Mutating a nanobody against a PTS system IIA component

The target was a PTS system IIA component (Glc family) from Bacillota.

Target sequence: MLKIFKRTKEDEVYSPVAGTCIKIEDVKDQMFANKLLGDGIAILPSKETIYAPIDGQLIMLANTKHAFGIKNKRGLEILVHVGLDSVKLKGKGFTVYKELHEHVRKGEAILSFDQALFEQEQIDMTVLIIITSKSVITHKTYGQVSSAHNIMKIAL

Starting nanobody, numbered sequentially rather than by an antibody scheme: QVKLQESGGGLVQPGESLTLSCAVSVRLSILRGMGWYRQAPGKQREMVASILHTGNTNYLDSVKGRFTVSRDNTKNTVKLQMNSLKPEDTAIYYCNAFELTDFEPKGYWGQGTQVTVSS

Predicted complex (target, then binder):
């Protein structure tokens, strides 16, 4: 082999939902936009089902069902936060298909939300995908995505 | 109840340095993030620098390369080293921290410390 292109091992993060991927800085909530919870990306969803963005264990599941955390075996932790101020619905309109501590594969359904109810309640349904472990985001993808698209690459 | 107390503000000349310090009443390990905001008269409060529990930092573009945020977990302090100060850095500087409860942030603020860079 004349040249070895051994890259630093990177984790791939897949979109948890179909929609439009935007910069986290453009989210209307300043806590997220200023990266106070971490760096990441946001999605304006076009579908109602939220899928696992990586293989891993559900290490966090909000009591109000609007957010969950997944950790893979390399130590990558991801927070998926569904909607802005959606906690005020107190779980109404969410359906959860997984249990805390369950191991999941990327692309498995984790939860869904009732878009019609959220529109009626005027909830901004922006989905936040935030890296909460010690890491560097090496690539971000913006624009139209499906739940199968790679949206971020992470160096641990 | 998390309490934050800033110190180290004052009056300086352009090009000089200051170090702000923030004493935190709890162990820093329970906080998801910490940092510094500033507010000049008649302007909105803006984030200046932040440091997450992971050690990752973020800075306002106009202060990159001049300001450095750091923390000392043994002393429960967060610091802002401000170098090459300019008149436009004049503001009240606030220490900020937050924790997560059920994935919702709960924020805490200090009383603020005045930094004045003479024009």
């Amino acid at each position: 082999m004349l040249k070895i292109f051994k890259r630093t091992k990177e984790d791939e993060v897949y979109s948890p939902v179909a929609g439009t991927c935007i910069k986290i800085e453009d989210v209307k909530d300043q806590m997220f936009a200023n990266k106070l919870l971490g760096d990441g990306i946001a999605i304006l969803p076009s579908k109602e089902t939220i899928y696992a963005p990586i293989d891993g264990q559900l290490i966090m599941l909000a009591n109000t069902k609007h957010a969950f955390g997944i950790k893979n075996k390399r130590g990558l932790e991801i927070l998926v936060h569904v909607g802005l101020d959606s906690v005020k619905l107190k779980g109404k309109g969410f359906t959860v298909y997984k249990e805390l501590h369950e191991h999941v594969r990327k692309g498995e359904a984790i939860l869904s939300f009732d878009q019609a109810l959220f529109e009626q309640e005027q909830i901004d349904m922006t989905v936040l995908i935030i890296i909460t472990s010690k890491s560097v985001i090496t690539h971000k993808t913006y624009g139209q995505v499906s739940s199968a698209h790679n949206i971020m690459k992470i160096a641990l | 109840q998390v309490k934050l107390q800033e110190s180290g503000g004052g009056l300086v000349q352009p090009g000089e340095s200051l170090t702000l310090s923030c004493a935190v009443s709890v162990r820093l390990s329970i906080l998801r993030g910490m940092g510094w905001y500033r507010q000049a008269p008649g302007k909105q409060r803006e984030m200046v620098a932040s440091i997450l529990h992971t050690g990752n930092t973020n800075y306002l573009d106009s202060v990159k390369g001049r300001f450095t945020v750091s923390r000392d977990n043994t002393k429960n302090t967060v610091k802002l080293q401000m170098n090459s100060l300019k008149p436009e850095d004049t503001a009240i500087y606030y220490c900020n921290a937050f924790e997560l409860t059920d994935f919702e942030p709960k924020g805490y603020w200090g009383q603020g410390t005045q930094v004045t860079v003479s024009s």

All structures and outcomes here were predicted by computation, and none was tested experimentally.

The predicted binding outcome for G33S+F98I, compared with the starting nanobody, was a gain. In CDR1, G33 had made no steady contact, whereas serine rested against target L36 and hydrogen-bonded to its backbone. In CDR3, I98 kept the phenylalanine's contact with target L36 and traded L37 for M31. The hydrogen bond may have helped, but neither mutation was tried alone. Both entered the parent sequence.

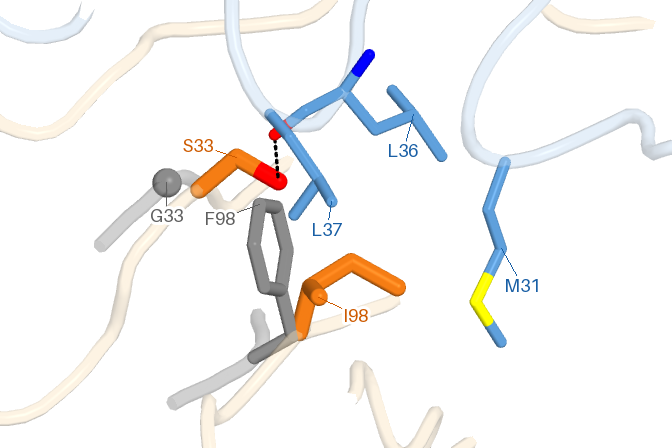
G33S+F98I beside target M31, L36 and L37, with old side chains gray, new ones orange and target residues blue. These views use one predicted model apiece and draw its polar contacts as dashes; the discussion ignores those that don't recur across predictions.

The L100Y variant was predicted to bind more tightly than the parent sequence and was kept. Leucine at this CDR3 position had touched target L37, and tyrosine reached L79 as well, suggesting that the larger ring bridged the two hydrophobic side chains. Elsewhere, binder N56 and N58 gained contacts, while D102 and I98 lost some.

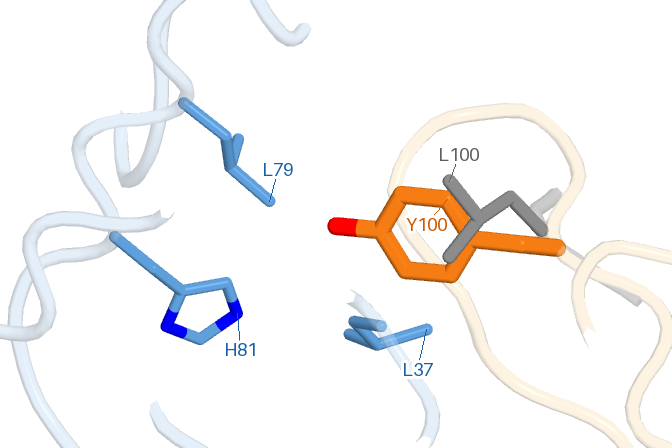
L100Y beside target L37, L79 and H81.

What I98Y+F103V did to predicted binding was weaken it greatly. Binder I98 had leaned on target L36, and F103, also in CDR3, had sat in a hydrophobic patch of target M60, L61, A62, A67, F68 and L79. The variant could not be placed reliably on the target and was dropped. Valine may have been too small for that patch, though Y98 could have contributed.

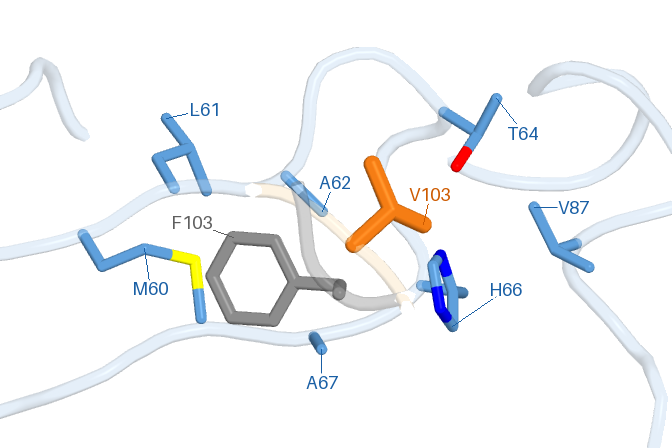
F103V with target M60, L61, A62 and A67.

Modelled binding after N58F+F103I was much weaker, so the parent sequence stayed. In CDR2, N58 had lain against target K35, but the new complex was too uncertain to read contacts from. Isoleucine kept position 103 hydrophobic, so the loss may have reflected the missing flat ring, the added bulk at 58, or both.

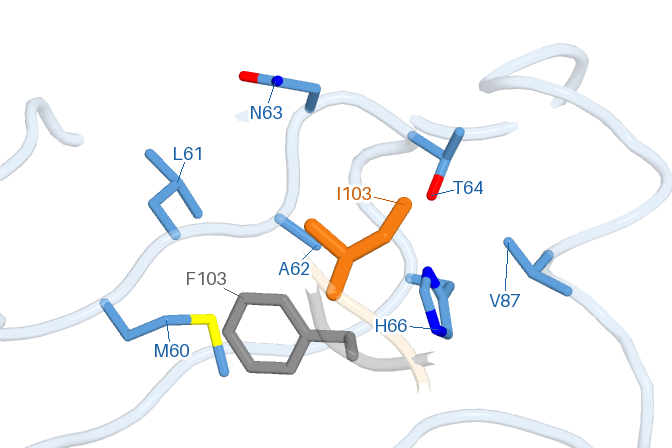
F103I with target M60, L61, A62 and H66.

For S33D+F103L, the predicted outcome was a large loss, and neither mutation was kept. No dependable binding arrangement emerged. Aspartate brought a charge where serine had nestled against target L36, and leucine removed the ring from the hydrophobic patch. Either could plausibly have disrupted the fit.

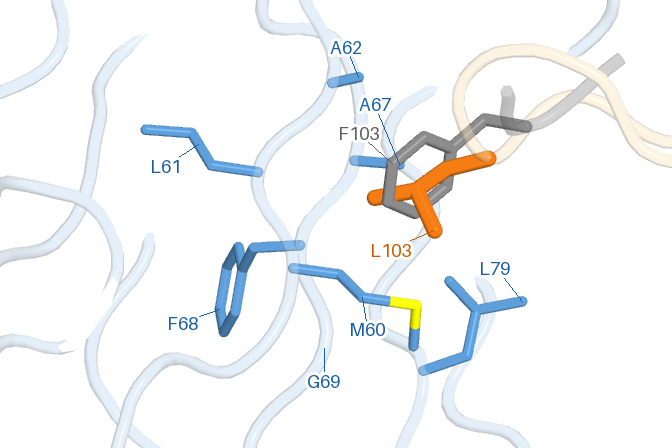
F103L among target M60, L61, A62, A67, F68 and L79.

The R32N+S50D variant was expected to bind far less tightly and was discarded. R32 in CDR1 had rested on target L37, while S50 in CDR2 had only grazed target N34 and L36. With no trustworthy structure, the cause remained a guess: asparagine may have lacked arginine's reach, or aspartate may have been poorly solvated beside a leucine.

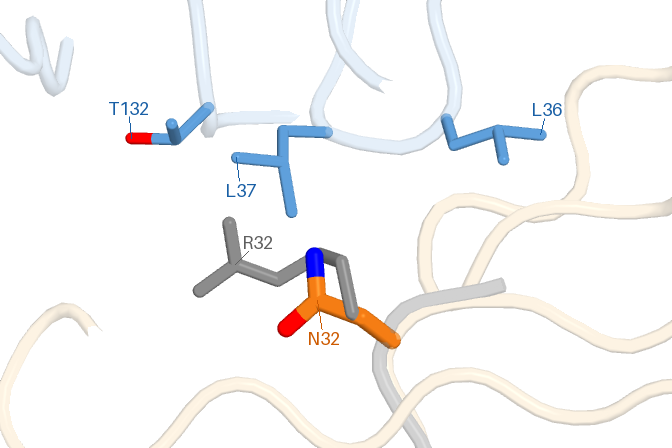
R32N near target L36, L37 and T132.

R32Q+F103H+E104I sharply weakened computed binding and was not retained. Binder Q32 still touched target L37 and added a hydrogen bond to its backbone, and I104 gained a contact with target V87. However, H103 kept only M60 and A62 of the target's hydrophobic patch, and binder H53 lost its hydrogen bond to target T132. A smaller, more polar ring at 103 probably cost more than the new contacts repaid.

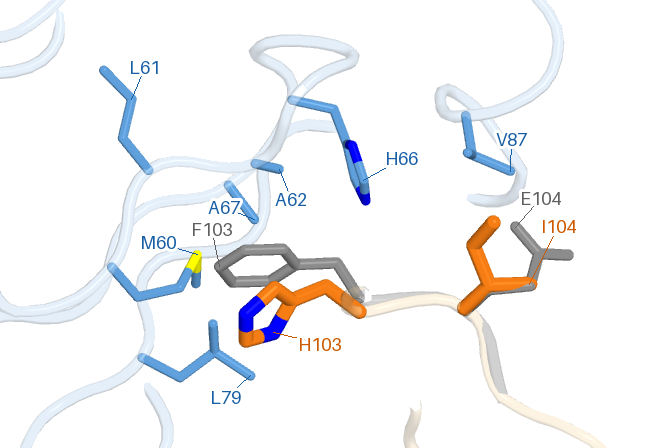
F103H+E104I with target M60, A62, H66, L79 and V87.

Predicted binding after Y100F was weaker, so tyrosine stayed. Both rings contacted target L37 and L79, leaving the loss unexplained by the contacts. The only chemical difference was tyrosine's hydroxyl, which apparently helped in this sequence.

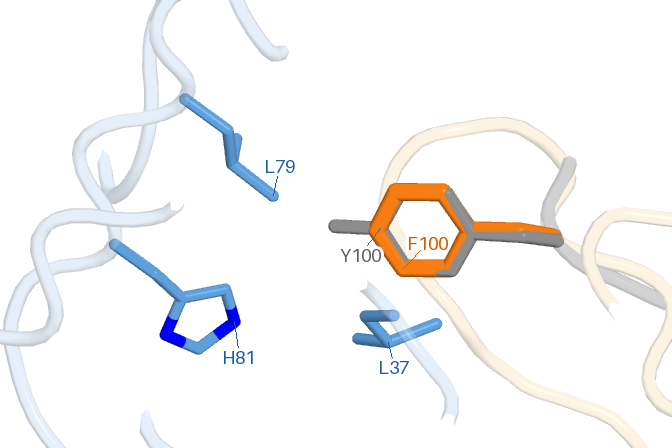
Y100F beside target L37, L79 and H81.

The computed outcome for L52Q+F103I, against the parent sequence, was a large loss. The variant had no reliable placement and was dropped. Glutamine put a polar group where L52 in CDR2 had met target L36, and position 103 again lost its ring, so hydrophobic packing may have suffered at both sites.

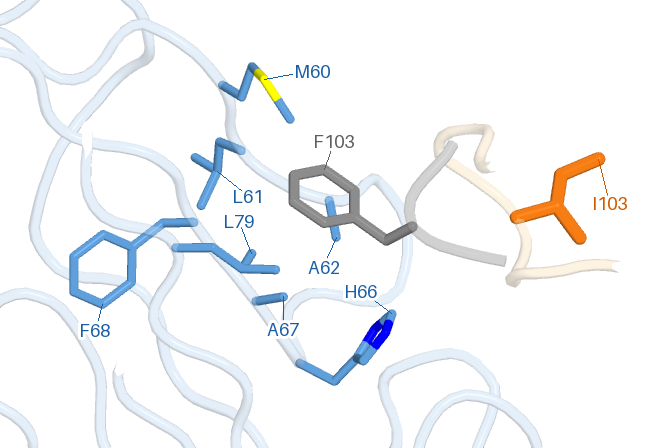
F103I, laid onto the parent sequence's pose, among target M60, L61, A62, F68 and L79.

The H53N+N56I variant was predicted to bind more tightly and became the parent sequence. In CDR2, H53 and N56 had hydrogen-bonded to the backbones of target T132 and S135, respectively. N53 made no lasting contact, I56 merely brushed target S133, K134 and S135, and binder T54 lost its contact with S133. These changes did not explain the gain, but they suggested that the two hydrogen bonds were dispensable.

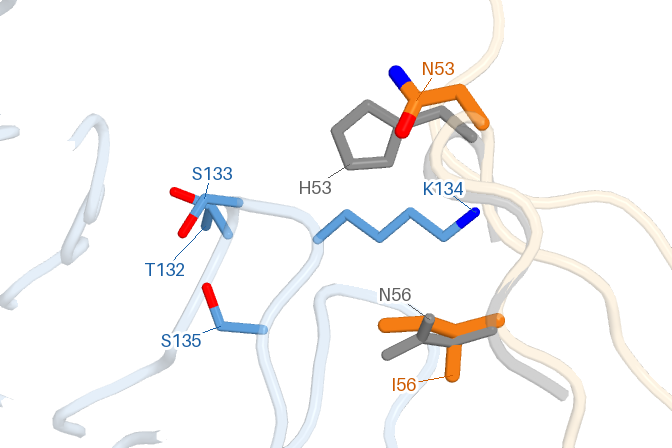
H53N+N56I along target T132, S133, K134 and S135.

What N58D+I98H did to modelled binding was weaken it, and the pair was set aside. Binder D58 only skimmed target N34 and K35, forming no evident salt bridge with the lysine that N58 had also grazed. H98 made looser contact with target L36 than isoleucine had, and binder S33 lost its hydrogen bond. Histidine may have been too polar for this leucine-rich spot.

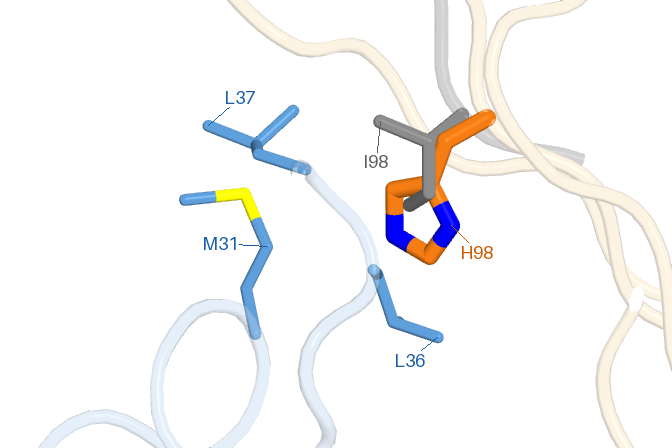
I98H near target M31, L36 and L37.

Binding after S50T+L52E was predicted to be much weaker, leaving the parent sequence unchanged. Binder L52 had pressed against target L36, with S50 at its fringe, and the variant's position on the target was uncertain. A charged glutamate would be a poor partner for that leucine, although threonine's extra methyl could also have interfered.

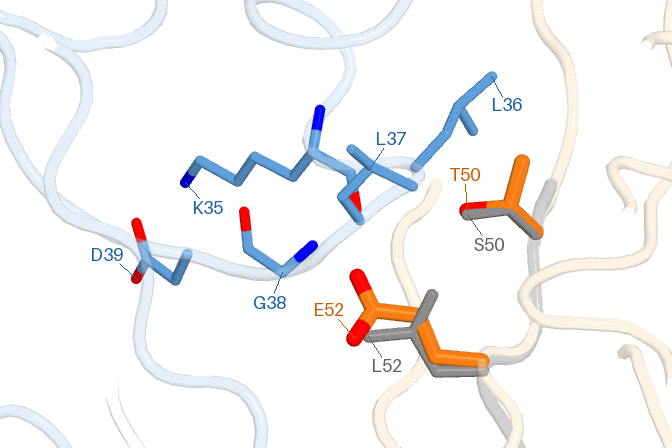
S50T+L52E, laid onto the parent sequence's pose, near target K35, L36, L37 and D39.

The predicted outcome for I98F was a wash, so isoleucine stayed. Phenylalanine touched target M31 and L37 in addition to L36, but binder S33 lost its hydrogen bond to the L36 backbone. The broader packing and the lost bond may have cancelled out.

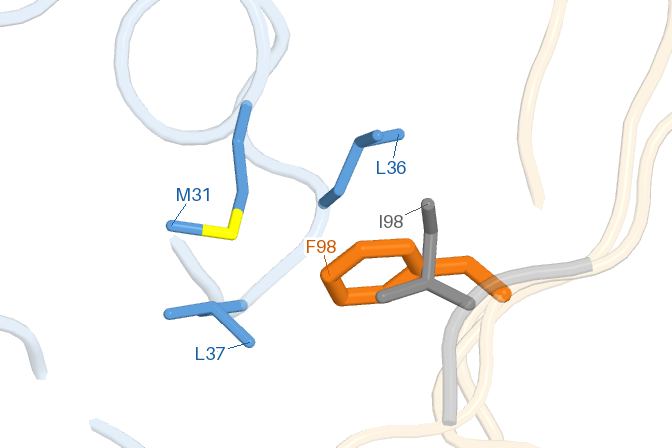
I98F beside target M31, L36 and L37.

The L31F+I98F+G107Q variant was expected to bind more tightly, and all three mutations were carried forward. Binder F98 again spanned target M31, L36 and L37, and the S33 hydrogen bond again disappeared. Binder position 31 made no steady contact before or after, while Q107 in CDR3 lightly touched target L36, which glycine had not. Since I98F alone had been neutral, the gain presumably needed one or both of the other mutations, perhaps through an effect on loop shape.

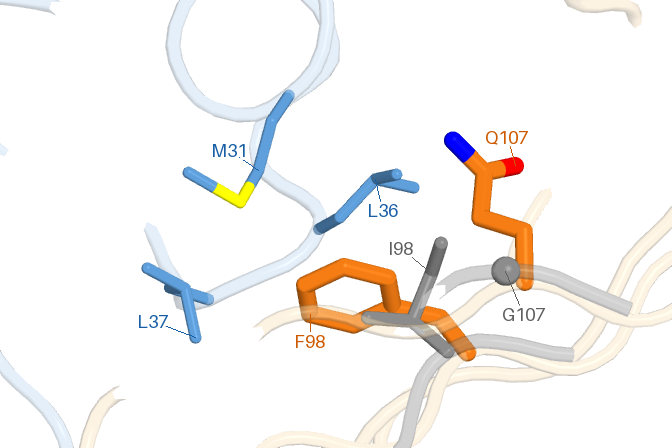
I98F+G107Q beside target M31, L36 and L37.

S33A+Y100F left predicted binding about as it was and was not adopted. Alanine sat against target L36 just as serine had, with no hydrogen bond left to lose. Binder F100 kept target L37 and exchanged L79 for M31. Y100F alone had been a loss earlier, so either alanine compensated or the hydroxyl's value depended on the surrounding sequence.

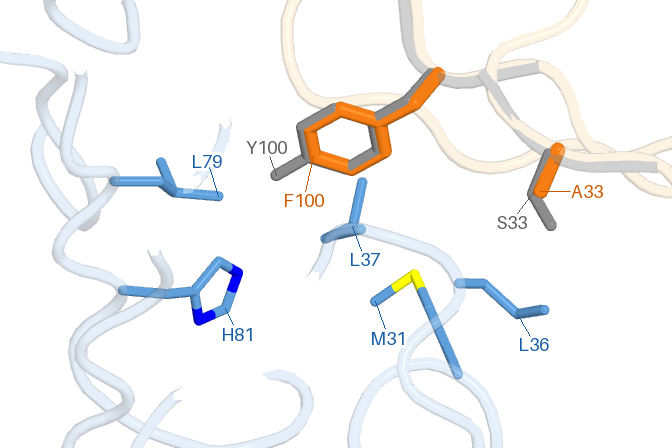
S33A+Y100F with target M31, L36, L37 and L79.

The best design overall was the starting nanobody with L31F+G33S+H53N+N56I+L100Y+G107Q, position 98 having returned to phenylalanine. Its interface was modelled with confidence, and its predicted binding was far better than at the start.

Final sequence: QVKLQESGGGLVQPGESLTLSCAVSVRLSIFRSMGWYRQAPGKQREMVASILNTGITNYLDSVKGRFTVSRDNTKNTVKLQMNSLKPEDTAIYYCNAFEYTDFEPKQYWGQGTQVTVSS

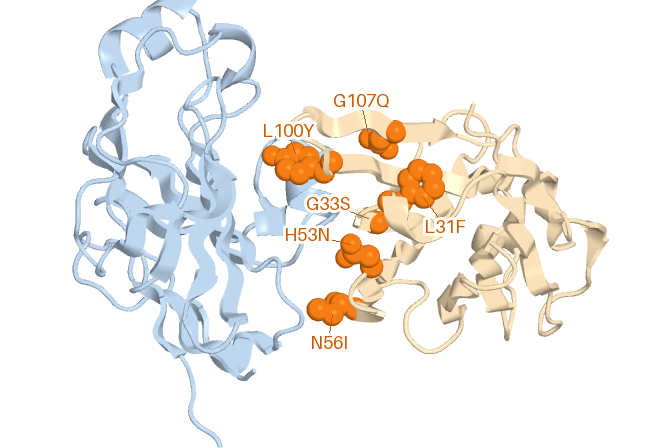
The final complex, with the target pale blue, the binder pale orange and side chains that differ from the start as orange spheres.

The predictions favored a binder that covered two hydrophobic areas of the target with CDR3 rings. Binder F103 occupied the patch formed by target M60, L61, A62, H66, A67, F68 and L79. Binder F98 covered target M31, L36 and L37, though isoleucine did about as well in a direct comparison. Y100 linked the two areas through target L37 and L79, and in single mutations tyrosine beat both leucine and phenylalanine.

Around this core, the favored design had a small residue at 33 against target L36, and a long R32 that lay on target L37 and hydrogen-bonded to the backbones of L37 and T132. Binder M47, T54, N58 and P105 added contacts with target N34, K134, K35 and M31, respectively. Hydrogen bonds from binder positions 33, 53 and 56 appeared expendable.

The predictions argued most consistently against replacing F103: every variant with valine, isoleucine, leucine or histidine there fared far worse, although each carried other mutations too. With the same caveat, they disfavored acidic residues at binder positions 33, 50 and 52, glutamine at 52 and histidine at 98. Near target L36 and L37, they favored keeping 33 and 50 small and uncharged, and 52 and 98 hydrophobic.